Interviewer: What surface of the target does this binder cover?

Designer: A patch of strands and surrounding loops on the protein sleepless from Meganyctiphanes norvegica, where aromatic side chains mix with polar and charged ones. The binder is a nanobody that reaches it with all three CDR loops. Every structure and outcome here is computed, and nothing rests on measured binding.

Interviewer: The target sequence is: MKLLLTAVALAALIHQCTSQRGVKCYRCCNDLSTCPNEPLDPDCGNPHYSNPDYLYSRFNWDYCVTQVFTDGYNEGTVYRDSNVGFRNTDDDCNVWDGGVSCYCHEDACNTNLCEHCLT

The starting nanobody is: QVQLVESGGGLVQAGGSLTLSCVASGRPGFLAIQGWFRQAPGKEREFVAAINAPDGLTNYADSVKGRFTISRDDAKNTVYLQMNSLKPEETAVYYCAASHLIIAYVDADDYSYWGQGTQVTVSS

This is the structural model for those sequences.
Amino acid sequence: MKLLLTAVALAALIHQCTSQRGVKCYRCCNDLSTCPNEPLDPDCGNPHYSNPDYLYSRFNWDYCVTQVFTDGYNEGTVYRDSNVGFRNTDDDCNVWDGGVSCYCHEDACNTNLCEHCLT
Amino acid sequence: QVQLVESGGGLVQAGGSLTLSCVASGRPGFLAIQGWFRQAPGKEREFVAAINAPDGLTNYADSVKGRFTISRDDAKNTVYLQMNSLKPEETAVYYCAASHLIIAYVDADDYSYWGQGTQVTVSS
């Protein structure tokens, strides 16, 4: 009984970890000064971004983000990553003075420049 | 090129209150995430609170929720941490941090800018 309960408990923990595997997101930035801690890819700002070398997942992180600086000091910077927290609502867009961010919940979904948020 | 300076730390009795301030200077630009961390002696730096500048959403560590409040004054480039009902285990150096990016607010390694810290001591 002890071994069976231990095996069942271990299987449940393994299943819980795999069930909570984070979504796969592109992680990059095209500007070193704005993003000193992020993987640099000059192509991060391309529409329809799809570089598979920059596709990552994090445990318990369940959406992808794109942030585009459209004005101001950081204009032209594009940042892509996985995330958790703040955006646990149905809102897909955040438009602010000088930029836009958008969110999605499927593997490899953060490929655009949040153009749909600017309509 | 962003400098963060904390103030407002000090000695307070358990159950007391303090307000910490963090002023951003230099050429801060847009700071999307601003937050507070703390580090007690012999412990790792831990998340306390964060605020998302674009929409004002806030998040707190479970241990401080309901007692601490983070807020911003955009005109002064200042973020505040109101700390109420302080406990002795909250004695630590408190650091403010910021990023231009919409990072995961709990991970200290994702923040680009850090203040020098301000000591908070809560006596029994």

Numbering runs sequentially along each chain, without an antibody scheme, and the template is the best design so far. What is your best estimate: does the binder substitution I103F strengthen, weaken or preserve binding?

Designer: Weakens it, by this prediction, so the template stays. In CDR3, I103 makes a backbone hydrogen bond to target N83. Phenylalanine loses that bond and only grazes target Y79, D81 and N83. The ring may push the backbone out of position.

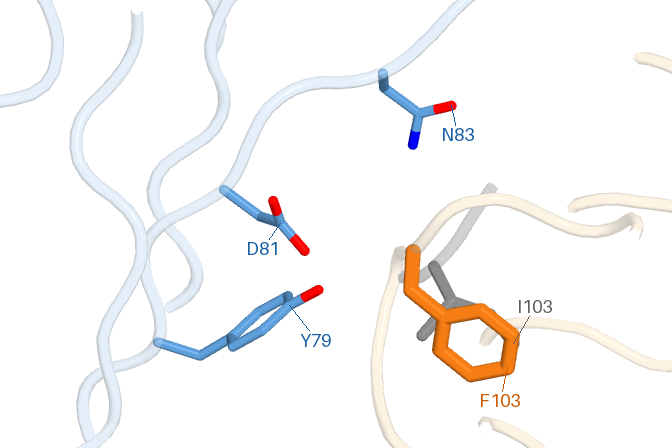
I103F beside target Y79, D81 and N83, with the old side chain gray, the new one orange and target residues blue. Only one of the repeated predictions is pictured each time, with dashes for its possible hydrogen bonds; a bond that most other predictions lack is treated as absent in the text.

Interviewer: Should the A104Y variant be considered a downgrade?

Designer: No, a predicted upgrade, and it becomes the template. This CDR3 alanine rests against target W61, whereas tyrosine lies against V84. The larger side chain probably buries more nonpolar surface.

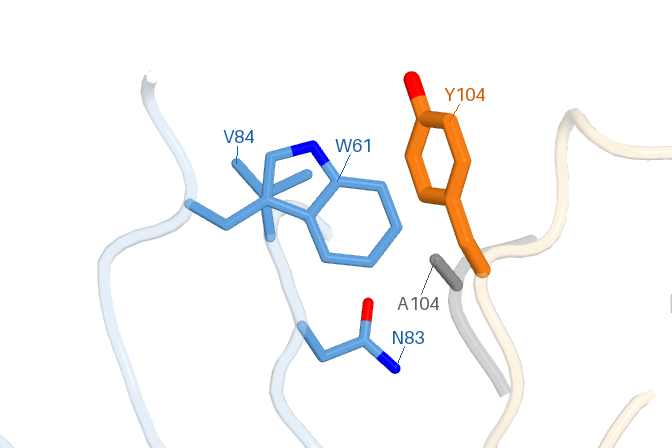
A104Y with target W61, N83 and V84.

Interviewer: Does L101I do anything to binding at all?

Designer: Yes, it is predicted to weaken it. L101 in CDR3 nestles against target C35, F69 and Y79. Isoleucine trades F69 for E38, and binder I33, L57 and N59 lose touch with target F86. Branching nearer the backbone seems to fit less well, so leucine stays.

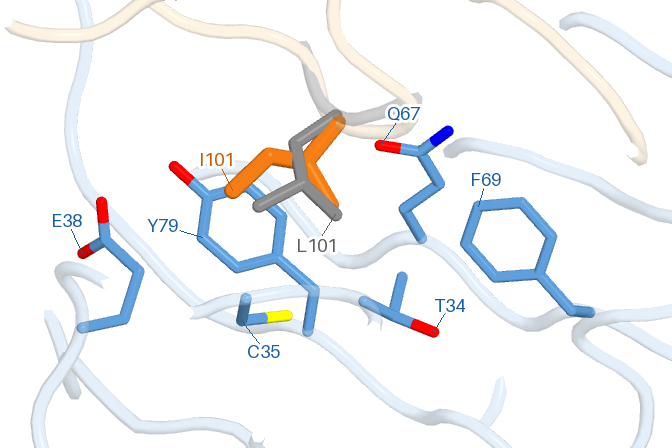
L101I among target C35, E38, F69 and Y79.

Interviewer: True or false: H100P with D109N would boost affinity.

Designer: False; predicted affinity stays about level, and neither CDR3 substitution is kept. Proline retains the backbone hydrogen bond to target Q67 but gives up histidine's contacts with F69 and N74. Binder residue 109 only brushes target N37 either way.

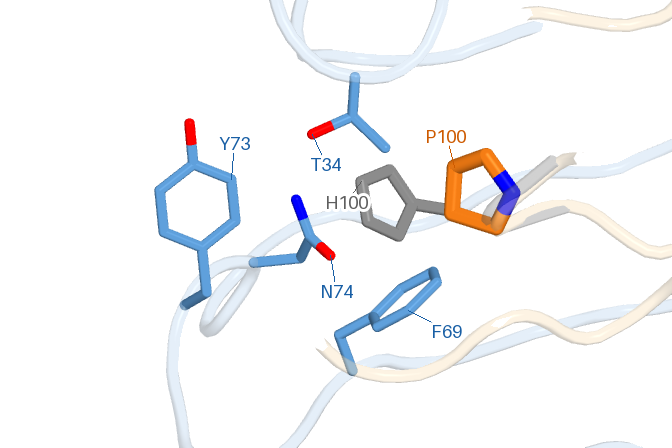
H100P near target F69, Y73 and N74.

Interviewer: Would you estimate that L101W strengthens, weakens or preserves binding?

Designer: Weakens it greatly, by this prediction. Tryptophan keeps leucine's partners, adds target T34, Q67 and T77, and hydrogen-bonds to the T34 backbone. But the binder shifts, and its P54 and D55 lose contact with target N94. The ring appears too large to fit without disturbing the rest, so it is dropped.

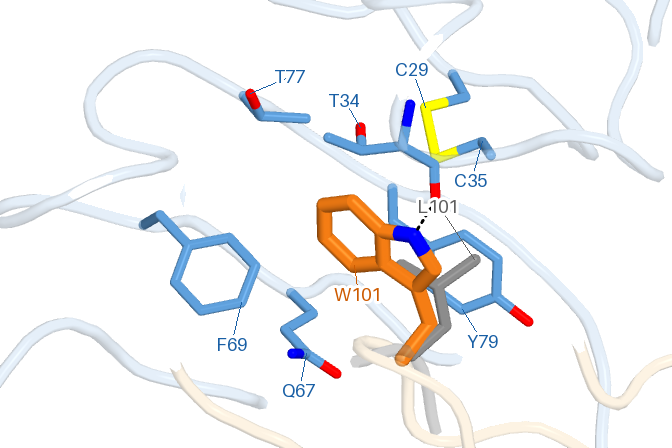
L101W among target T34, C35, Q67, F69, T77 and Y79.

Interviewer: Is I103L a downgrade from the template?

Designer: Yes, a predicted downgrade, so isoleucine remains. The backbone bond to target N83 survives, but binder D55 loses its hydrogen bond to target N94, and binder Y105 leaves target G85. Since phenylalanine also fares worse, isoleucine's particular shape may help set the loop.

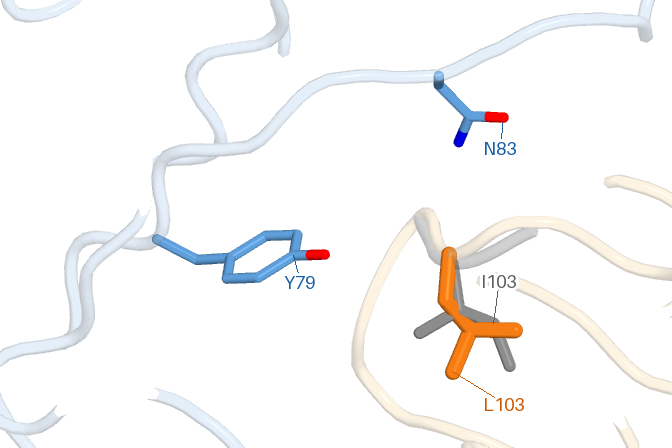
I103L beside target Y79 and N83.

Interviewer: Do D55R and Y104E together change binding?

Designer: Yes, predicted binding is far weaker, and both are discarded. In the template, D55 in CDR2 forms a salt bridge with target R87 and a hydrogen bond with N94, while binder Y104 meets target V84. The variant cannot be placed reliably, so its contacts are unknown. Repulsion from R87 and a charge on nonpolar surface are both plausible causes.

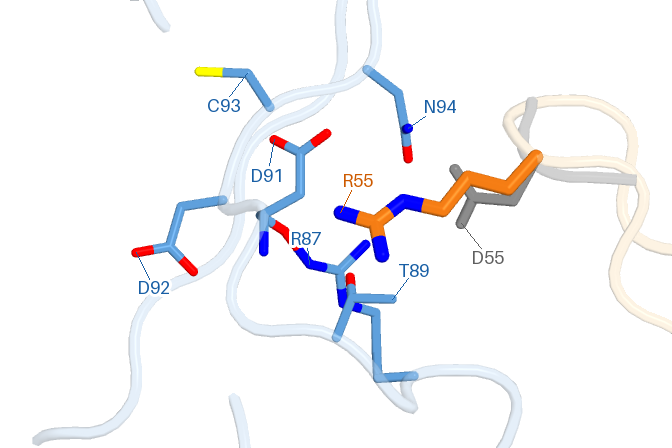
D55R, with the variant laid onto the template's pose, near target R87, D91, D92 and N94.

Interviewer: True or false: P28T plus Y104F raises affinity.

Designer: False; computed affinity is about the same, and the template stands. P28 in CDR1 has no stable contact, and threonine only skims target Y73. Phenylalanine at 104 keeps target V84 and adds F59, which suggests that the tyrosine hydroxyl is dispensable.

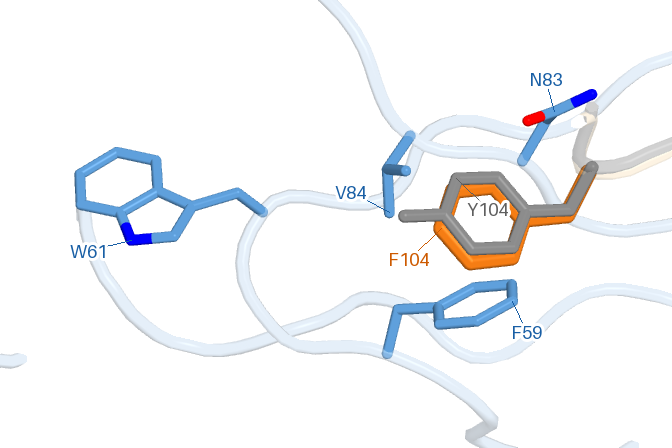
Y104F with target F59, W61 and V84.

Interviewer: What is your estimate for L57F: stronger, weaker or preserved binding?

Designer: Preserved, by this prediction, and leucine is retained. Either side chain at this CDR2 position leans on target F86, so the ring brings no evident advantage.

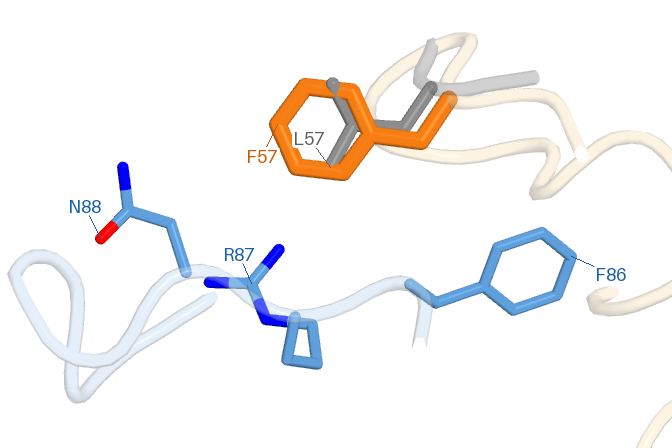
L57F beside target F86, R87 and N88.

Interviewer: Should the variant with D109E and D110R count as a downgrade?

Designer: No, a predicted upgrade, and both CDR3 substitutions enter the template. D110 sits close to target E38, acid against acid. Arginine instead forms salt bridges with target E38 and D81 and a hydrogen bond with Y79, although it approaches the target's positive R27 and R58. Binder residue 109 goes from brushing target N37 to a backbone hydrogen bond with it. Turning repulsion into attraction is a likely explanation, but neither substitution is seen alone.

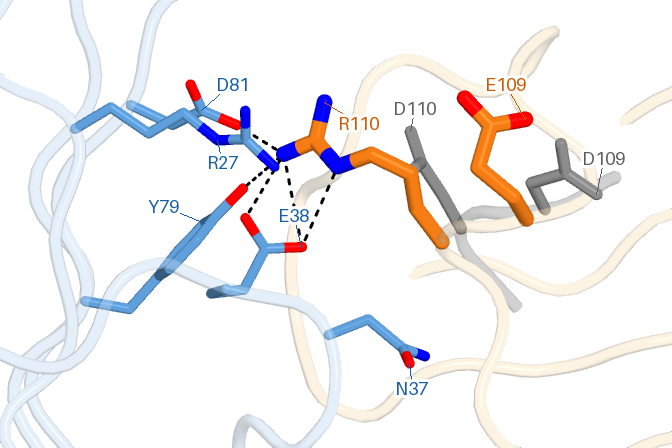
D110R and D109E with target R27, N37, E38, Y79 and D81.

Interviewer: Does Y111E have any effect on binding?

Designer: Yes, it sharply weakens predicted binding, so tyrosine stays. Y111 in CDR3 hardly reaches target N37, and the variant has no dependable pose, so the contacts don't explain the loss. Tyrosine may support the loop's shape, or glutamate may be repelled by target E38.

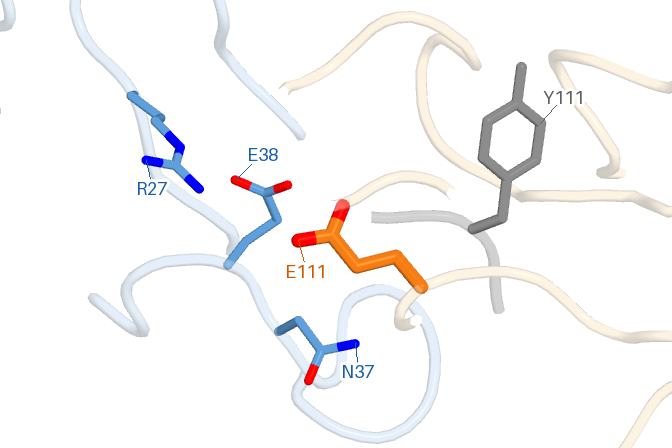
Y111E near target R27, N37 and E38.

Interviewer: True or false: N52D with H100L would boost affinity.

Designer: True, predicted affinity goes up, and this is the new template. In CDR2, N52 touches target F86, whereas aspartate forms a salt bridge with R87. Leucine at 100 keeps histidine's backbone bond to target Q67 and its contact with F69. Binder F30 also gains target D71, D97 and G98. The new charge pair may help, but the credit cannot be divided.

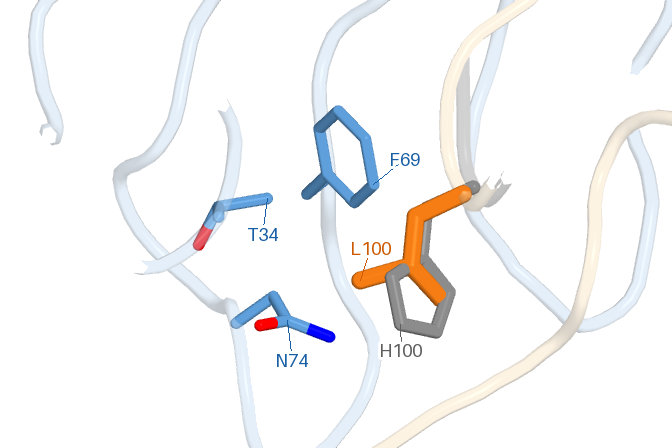
H100L with target T34, F69 and N74.

Interviewer: By your best estimate, does D55Y strengthen, weaken or preserve binding?

Designer: Weakens it, as modelled, so aspartate remains. Tyrosine still touches target N94 and hydrogen-bonds to the backbone of C93, but the salt bridge to R87 is gone. Elsewhere the binder gains contact with target F86 and loses some with W96. The new contacts apparently cannot replace the charge pair.

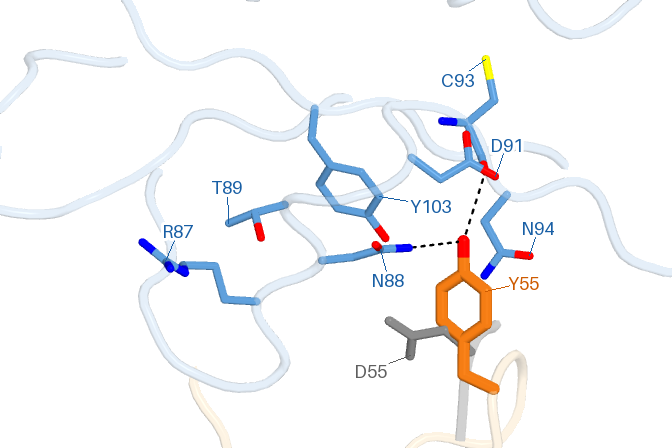
D55Y near target R87, C93 and N94.

Interviewer: Is A53I with Y111F a downgrade?

Designer: Yes, a predicted downgrade, and neither is kept. A53 in CDR2 sits against target W96, while isoleucine finds no lasting contact, and binder A32 loses W96 too. Phenylalanine at 111 gives up tyrosine's faint touch on target N37. Crowding near W96 is plausible, though either substitution could be responsible.

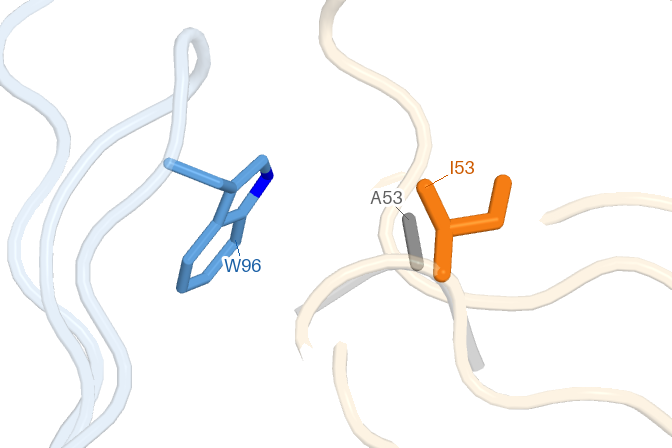
A53I beside target W96.

Interviewer: Do G29N and Y104N do anything to binding?

Designer: Yes, they are predicted to weaken it, and the template stands. G29 in CDR1 has no steady partner, and asparagine there reaches target D97. But Y104, which in this template lies against target W61 and V84, becomes a side chain that only grazes them. Binder A32 and A53 also lose target W96. Losing the ring fits the earlier results at 104, although losing glycine's flexibility may matter too.

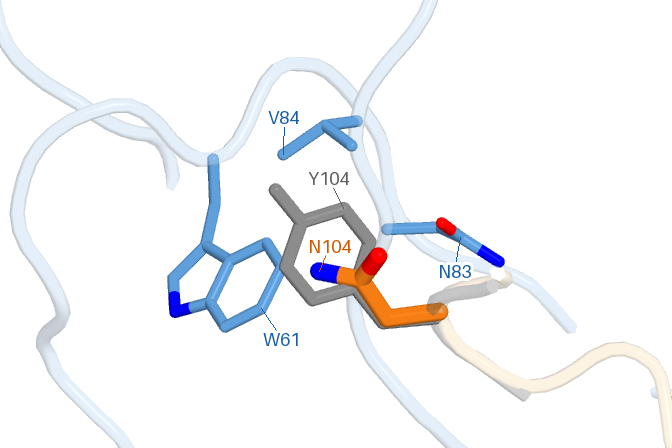
Y104N with target W61, N83 and V84.

Interviewer: Which design comes out best overall?

Designer: The one carrying N52D, H100L, A104Y, D109E and D110R. It is predicted to be far better than the start, with a confidently modelled interface.

Its sequence is: QVQLVESGGGLVQAGGSLTLSCVASGRPGFLAIQGWFRQAPGKEREFVAAIDAPDGLTNYADSVKGRFTISRDDAKNTVYLQMNSLKPEETAVYYCAASLLIIYYVDAERYSYWGQGTQVTVSS

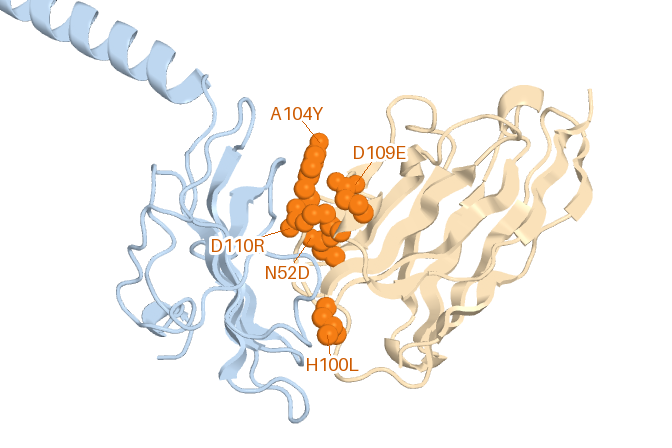
The whole final complex, with the target pale blue, the binder pale orange and the side chains that differ from the start as orange spheres.

Interviewer: What does this target want from a binder?

Designer: The predictions favor a CDR3 held by backbone hydrogen bonds from positions 100, 102 and 103 to target Q67 and N83. Among the side chains tried, they prefer leucine at 101 against target C35, F69 and Y79, isoleucine at 103, and an aromatic ring at 104 by target W61 and V84.

Around that core, they favor complementary charges: acids at binder 52 and 55 facing target R87, and arginine at 110, alongside E109, facing target E38 and D81. Binder A32, A53 and P54 cover target W96, and either leucine or phenylalanine at 57 suits target F86. The preferences at 52, 53, 109 and 110 rest on paired substitutions, so they are less certain.

They argue against enlarging or rebranching 101 and 103, removing the acid at 55, putting glutamate at 111 and, probably, replacing the ring at 104 with a small polar or charged side chain.